The starting design is a nanobody modelled against an insertion element IS402-like domain-containing protein from Streptomyces, where it rests on a largely helical patch and a neighbouring loop.

Target sequence: MEALARRLVPDAMWAAAGPLLPDRRPRPQGGGRAAADARAVLVAVVYVVTSGCAWQHLPPSFGVSVPTAHRWFTRWTGADLWRNLCEATSHDPALADWTRAIQECAARRVHT

Starting nanobody: QVQLQESGGGLVQAGGSLRLSCAASGSIISNAIAGWYRQAPGKQREFVAISYIVLIDYAGSVKGRFTISRDNAKNTVYLQMNSLEPEDTAVYYCNVLRGDLEYWGQGTQVTVSA

In silico complex, binder last:
């Protein structure tokens, strides 16, 4: 699972995404349980959105509950995360292709 | 029950090539994460390659030498392995994740002699 998570949300993508996330809190002691949780949620959301599976089919191995993943998808979509992420990753062609694919899948998910 | 079957392993000399195939018994490759992993004796299973939509990536040790591909119509995932080295000797496993279902093949042995 860790290897898959790193490939769905690479470090460079996470570096671009982190500043864009709504409700991001400063870490109390410089450690990042909240940031780690947010990255895990992003991985889970990216998987469900791109796979096209129903939210209830989110694999438990991602370590994120279905209600949490769905709630953050809604919040991030309302905050225009997917477009902003495409813009923030446009300098890296391979990463830009991936974030564009995510944006397209997210758009289909909202309108279905 | 859908099953994955790897083939194409064998004994090859260093510098040689092999093409692994992973055939699914049902239509599970389309819209799925397909990957290759390997396990050498005494080591943990390690990531080799992934294919998912436009996302294609490799472990650093195989990048430039290995190419993952898929044929969704044949429900088959491939791993082209070029410039093989003795360190590539391992059992290679095909992996597919579709929805909440994860599938693993039985593995195919690849042995690269000096």
């Amino acid at each position: 699972m860790e290897a898959l998570a790193r490939r769905l949300v690479p470090d460079a993508m996470w570096a671009a995404a982190g500043p864009l996330l709504p409700d991001r809190r400063p870490r109390p002691q410089g450690g990042g349980r909240a940031a780690a949780d947010a990255r895990a949620v992003l991985v889970a959301v990216v998987y469900v959105v791109t796979s096209g599976c129903a939210w209830q089919h989110l694999p438990p191995s991602f370590g994120v509950s279905v209600p949490t993943a769905h709630r953050w998808f809604t919040r991030w979509t309302g905050a225009d995360l997917w477009r902003n992420l495409c813009e923030a990753t446009s300098h890296d062609p391979a990463l830009a292709d991936w974030t564009r694919a995510i944006q397209e899948c997210a758009a289909r998910r909202v309108h279905t | 029950q859908v099953q994955l079957q790897e083939s194409g392993g064998g004994l090859v000399q260093a510098g040689g090539s092999l093409r692994l195939s992973c055939a699914a018994s049902g239509s599970i490759i389309s819209n799925a994460i397909a990957g290759w992993y390997r396990q050498a004796p005494g080591k943990q299973r390690e990531f080799v390659a992934i294919s998912y939509i436009v996302l294609i990536d490799y472990a650093g040790s195989v990048k430039g030498r290995f190419t993952i591909s898929r044929d969704n119509a044949k429900n088959t995932v491939y791993l082209q392995m070029n410039s093989l080295e003795p360190e590539d000797t391992a059992v290679y496993y095909c992996n597919v994740l579709r929805g909440d279902l994860e599938y693993w093949g039985q593995g195919t042995q690849v042995t690269v002699s000096a």

Residues are numbered sequentially along each chain, with no antibody numbering scheme. Every structure and outcome here is a computer prediction, and none is a laboratory measurement.

CDR2 supplies most of the contacts. The binder's Y52, I53, V54 and L55 gather around the target's W98, while its F47, I50 and D57 meet the target's R7. From CDR1, I33 lies against the target's L4 and Y47. In CDR3, L97 and the backbone of G99 also meet that tyrosine, and D100 reaches the target's H57 and P59. Each variant makes one swap in the running best, which to begin with is this design.

The first swap is L97I, at the CDR3 leucine that rests against the target's Y47. Predicted binding shows a loss relative to the running best. The isoleucine only grazes the target's L4 and Y47. It has the same atoms as leucine but branches right beside the backbone, a shape that probably fits less well against the ring.

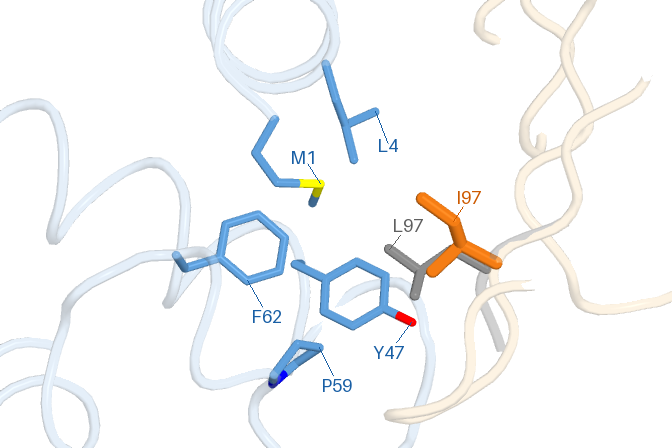
L97I near the target's L4, Y47 and P59, with the old side chain in gray, the new one in orange and target residues in blue. These views use one predicted model apiece and draw its polar contacts as dashes; the discussion ignores those that don't recur across predictions.

I50E puts an acid in place of the CDR2 isoleucine that lies against the target's R7. This variant probably binds far less strongly. The glutamate does form a salt bridge with R7, but the binder's F47 loses its contact with that arginine, and the binder's L97 loses the target's Y47. The new charge pair apparently cannot make up for the nonpolar packing it disrupts.

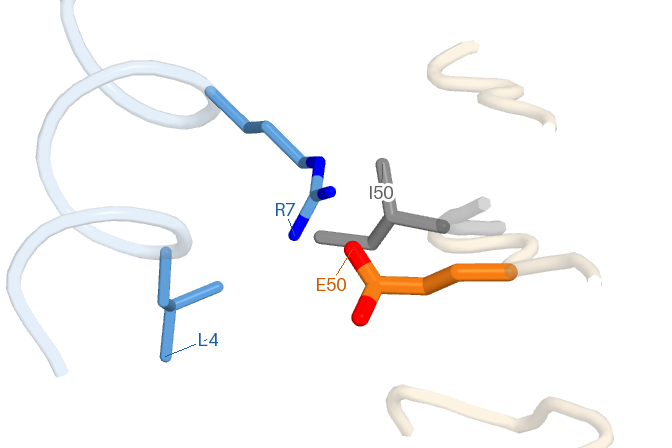
I50E with the target's L4 and R7.

L97M returns to the binder leucine beside the target's Y47. The predicted change in binding is about nil, and leucine stays. Methionine keeps the Y47 contact and also reaches the target's P59, to no evident benefit. Like leucine, it has no branch next to the backbone, which may be why it fits where isoleucine struggles.

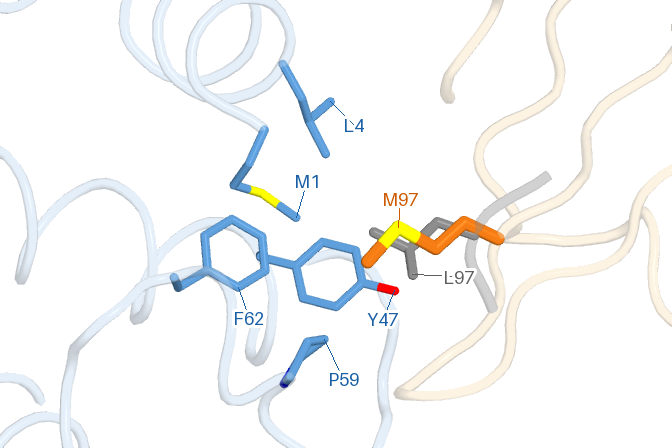
L97M among the target's L4, Y47 and P59.

I53T alters a CDR2 residue that sits against the target's T50 and W98. The swap is expected to leave the binder much weaker than the running best. The variant has no reliable placement on the target, so its contacts cannot be read. Threonine is smaller and carries a hydroxyl, and it likely makes a poor partner for the broad tryptophan ring.

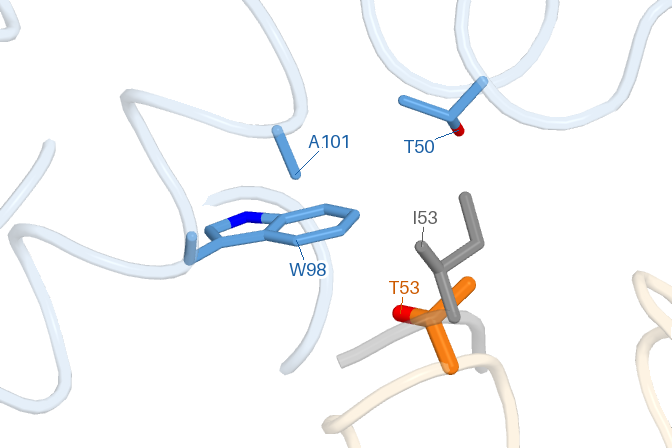
I53T with the target's T50, W98 and A101.

Next door, V54L adds a carbon to the binder valine that touches the target's D97 and W98. When binding is modelled, the result is a large loss. Leucine touches the same two residues, so the contacts do not explain the drop. One possibility is that this part of the loop depends on valine's compact shape.

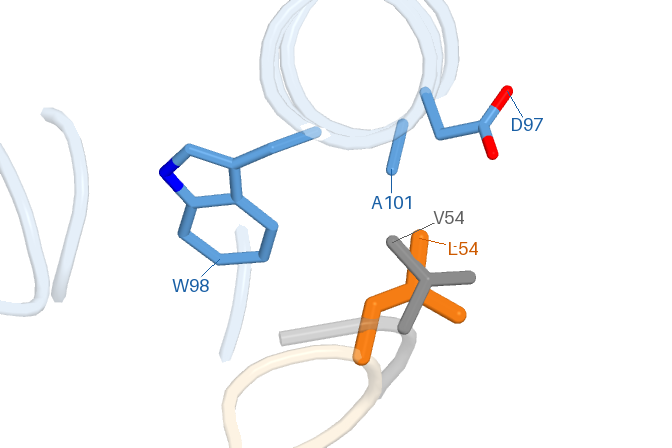
V54L with the target's D97, W98 and A101.

I53E brings a negative charge to the isoleucine that meets the target's T50 and W98. The variant is predicted to bind much less strongly. As with threonine, no trustworthy bound arrangement emerges. Taking a carboxylate out of water is costly without a partner for it, and the two swaps together suggest that this spot needs a nonpolar side chain.

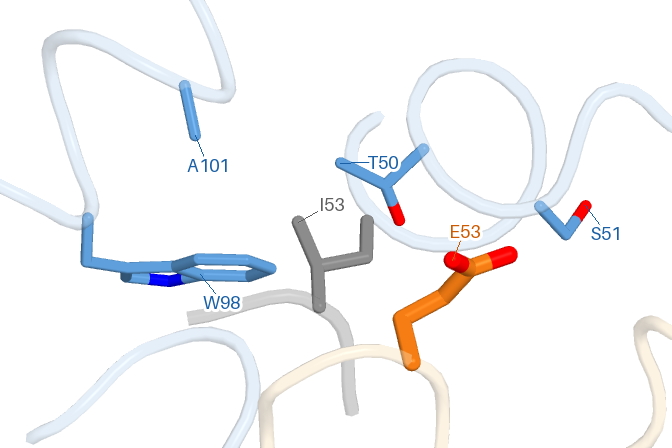
I53E with the target's T50, S51 and W98.

Y52S replaces a binder tyrosine that touches the target's L8, T50 and W98 and hydrogen bonds to both T50 and the backbone of S51. The forecast for binding is a steep decrease. It is no longer clear how the nanobody would sit. Serine keeps a hydroxyl, but it is presumably too short to reach the same partners or fill the ring's space.

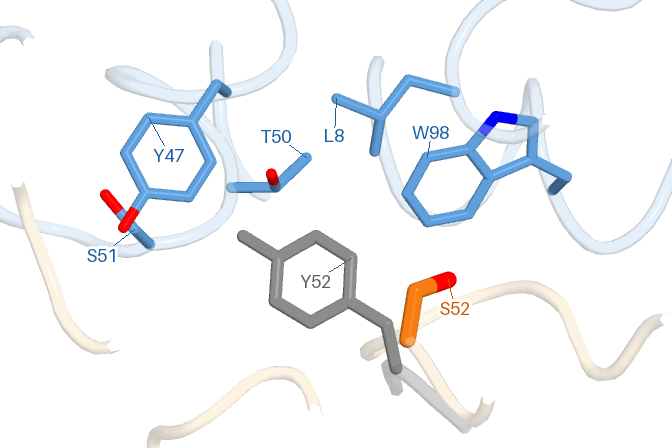
Y52S laid onto the earlier design's pose, with the target's L8, T50, S51 and W98.

R98Y changes a CDR3 arginine that only brushes the target's Y47. This swap may make the binder stronger, since the prediction places it ahead of the running best. The tyrosine also just skims Y47, so no new contact accounts for the gain. A neutral ring may suit this edge of the interface better than a long, flexible, charged chain. The running best now carries Y98.

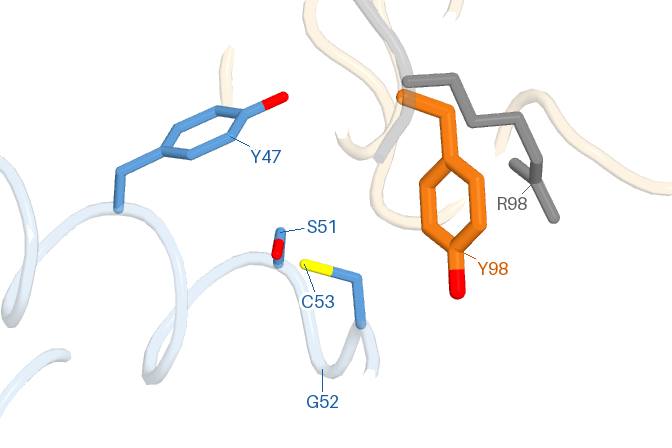
R98Y near the target's Y47, G52 and C53.

L55W enlarges a CDR2 leucine that, in the running best, leans on the target's W98. Set against that design, computed binding suffers a large loss. The variant finds no dependable position on the target. Tryptophan is hydrophobic too, but its double ring is probably more than the space can hold.

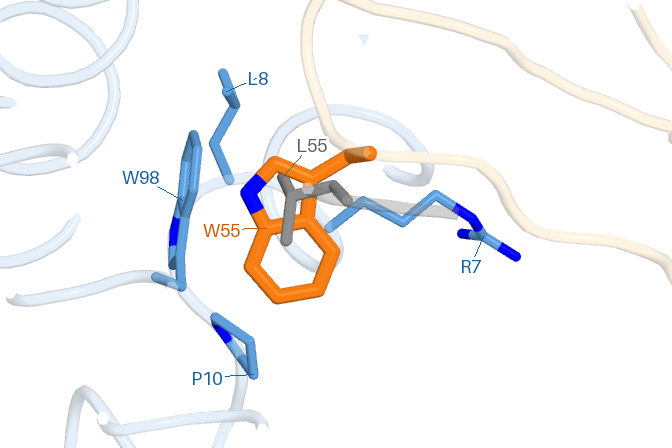
L55W with the target's R7, L8 and W98.

L55S puts a small polar side chain at the same binder position beside the target's W98. This variant probably binds far more weakly. Again the placement is uncertain. Serine would leave much of the target's ring uncovered, so with both a larger and a smaller residue faring badly, the site seems to call for a nonpolar group of about leucine's size.

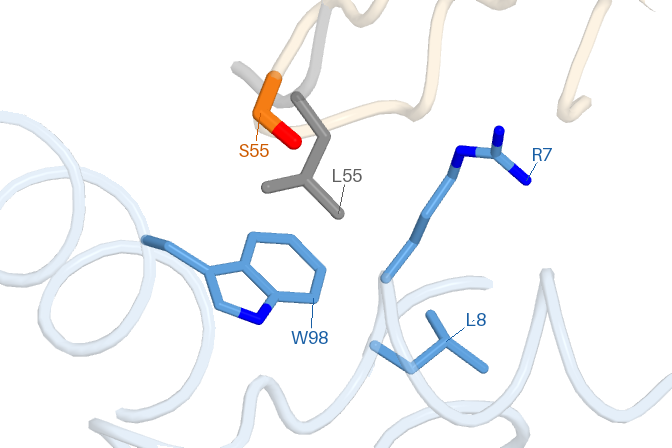
L55S laid onto the earlier design's pose, with the target's R7, L8 and W98.

D57V swaps out the binder aspartate that forms a salt bridge with the target's R7. The predicted effect on binding is a sharp fall. No convincing complex results, and valine has no charge to offer the arginine. Taken with I50E, this suggests that R7 is best met by an acid at position 57 and a nonpolar surface at position 50.

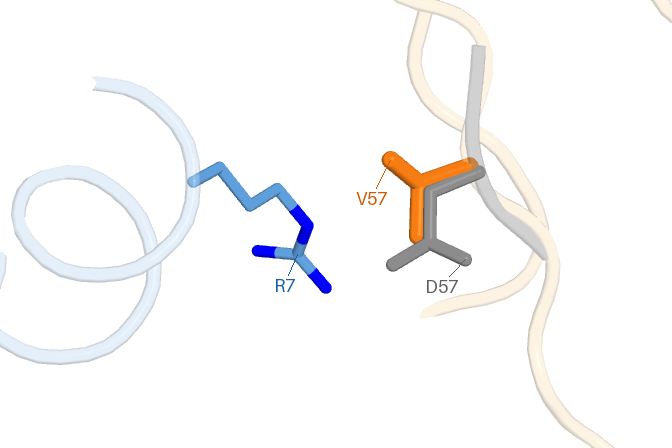
D57V laid onto the earlier design's pose, with the target's R7.

S30G removes the side chain from a CDR1 serine that has no consistent contact with the target. The swap is expected to make the binder stronger than the running best. The glycine itself hardly reaches the target's S51, but other residues engage. The binder's N31 now hydrogen bonds to the backbone of the target's T50 and rests against S51, and the binder's Y98 meets the target's C53. Glycine allows backbone angles that other residues resist, which may let CDR1 settle closer. G30 joins Y98 in the running best.

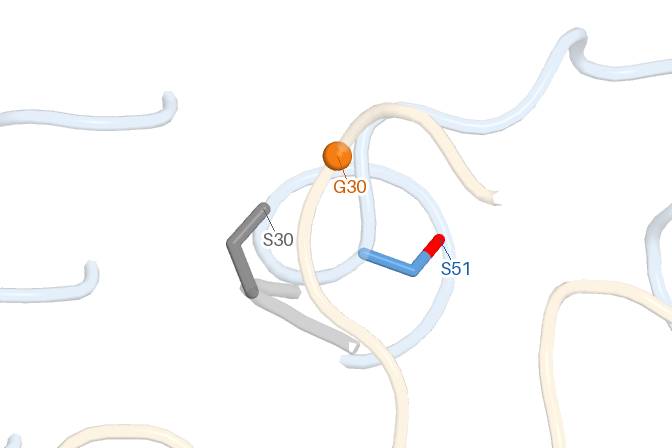
S30G near the target's S51, with the old binder laid onto the new pose.

Y52F takes only the hydroxyl from the binder tyrosine that contacts the target's L8, T50 and W98 and hydrogen bonds to T50 and the S51 backbone. In the modelled comparison, binding comes out as a loss. Phenylalanine keeps the ring contacts and touches S51, but both hydrogen bonds are gone. The drop is smaller than with serine, suggesting that the ring holds the pose and the hydroxyl strengthens it.

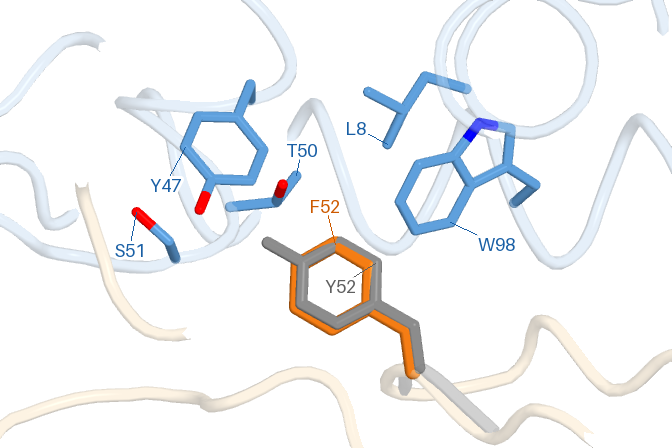
Y52F with the target's L8, T50, S51 and W98.

N31Q lengthens the CDR1 asparagine by one carbon. That residue hydrogen bonds to the backbone of the target's T50, lies against S51 and shares a backbone-to-backbone hydrogen bond with it. The variant is predicted to bind much less strongly. Glutamine makes only a glancing contact with S51, and the hydrogen bonds disappear. The binder's Y98 also loses the target's C53, although the binder's D57 gains some packing against R7. The amide is the same, so the extra length is the likely problem.

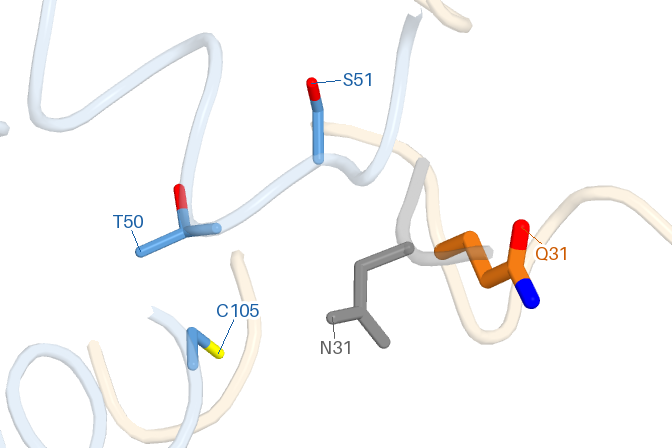
N31Q with the target's T50, S51 and C105.

Y98R restores the original arginine, this time with G30 present, in place of the binder tyrosine that rests on the target's C53. The computed change in binding is a decrease. Arginine merely grazes the target's Y47, and the binder's N31 loses its hydrogen bond to T50 and its packing against S51. The ring therefore seems to help support the CDR1 contacts that appeared with glycine.

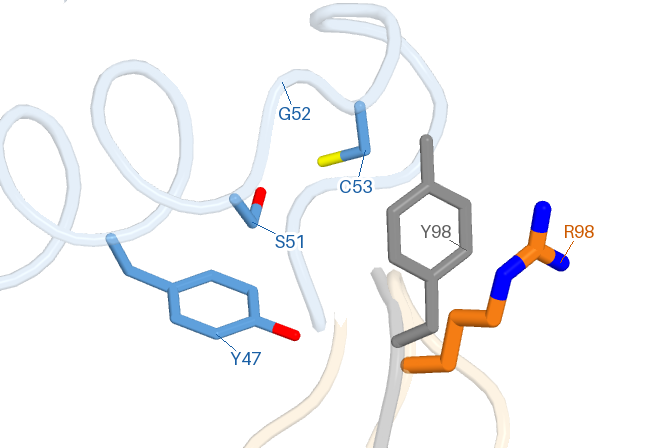
Y98R near the target's Y47, S51 and C53.

Y98F removes the hydroxyl from that same binder tyrosine beside the target's C53. This should leave predicted binding about as strong as in the running best, which keeps its tyrosine. Phenylalanine holds the C53 contact, though the binder's N31 no longer packs against S51. Here, unlike at position 52, the ring alone appears to be enough.

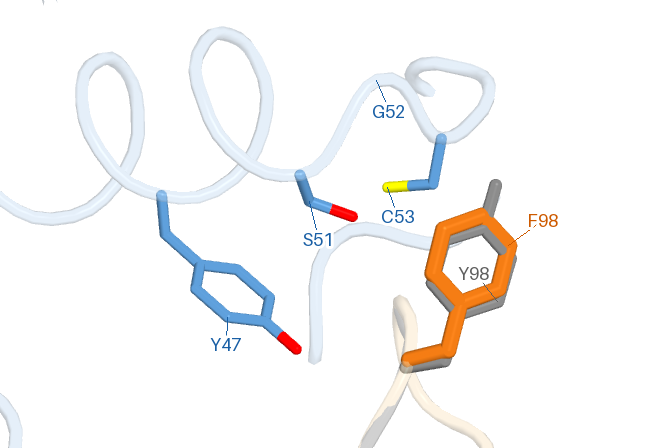
Y98F near the target's Y47, S51 and C53.

I53V trims one carbon from the binder isoleucine that spans the target's T50 and W98. Modelled binding shows a loss relative to the running best. Valine keeps W98 but no longer reaches T50, while the binder's D57 adds packing against R7. The cost is milder than with threonine or glutamate, which suggests that nonpolar character matters most here and that isoleucine's extra reach adds to it.

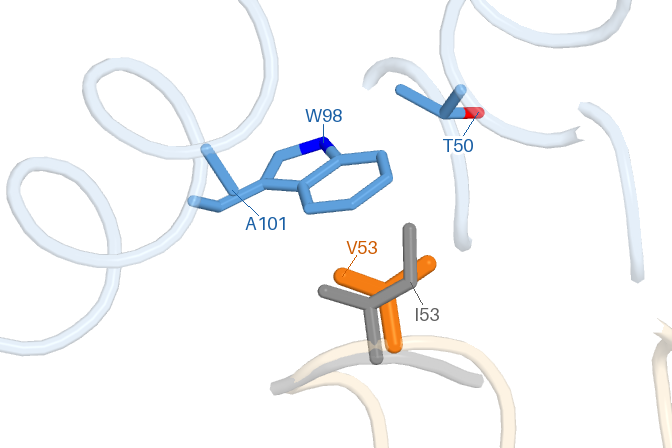
I53V with the target's T50, W98 and A101.

The best design overall carries two swaps, R98Y and S30G. It is predicted to bind far better than the starting nanobody, and its interface is modelled with confidence.

Final nanobody: QVQLQESGGGLVQAGGSLRLSCAASGSIIGNAIAGWYRQAPGKQREFVAISYIVLIDYAGSVKGRFTISRDNAKNTVYLQMNSLEPEDTAVYYCNVLYGDLEYWGQGTQVTVSA

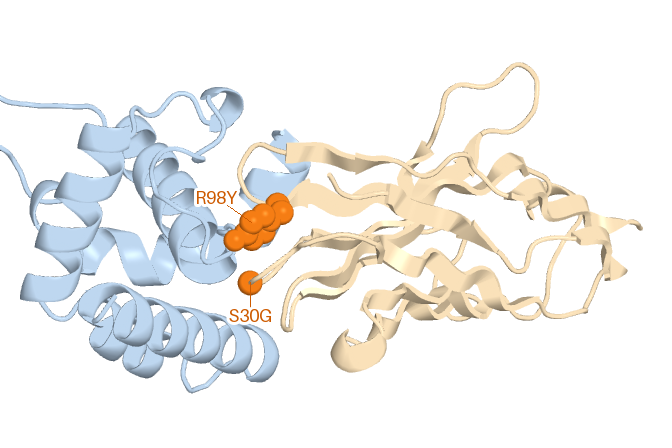
The whole final complex, with the target in pale blue, the binder in pale orange and the side chains that differ from the start as orange spheres.

The predictions favor a closely fitted hydrophobic CDR2 around the target's W98. That means tyrosine at binder position 52 for both its ring and its hydrogen bonds, isoleucine at 53, valine at 54 and leucine at 55. For the target's R7, they favor aspartate at 57 with a nonpolar isoleucine at 50. Against the target's Y47, leucine or methionine serves at binder position 97.

Along the target's T50 to C53, the favored combination is glycine at binder position 30, asparagine at 31 and an aromatic ring, tyrosine or phenylalanine, at 98. The binder's I33, F47, G99 and D100 also make contacts but were never varied, so their preferences are unknown.

The changes to avoid, by these predictions, are an acid at binder position 50, polar or shorter residues at 53, extra bulk at 31, 54 or 55, and serine at 52 or 55. Losing the hydroxyl at 52 or the charge at 57 is also disfavored, as are isoleucine at 97 and arginine at 98.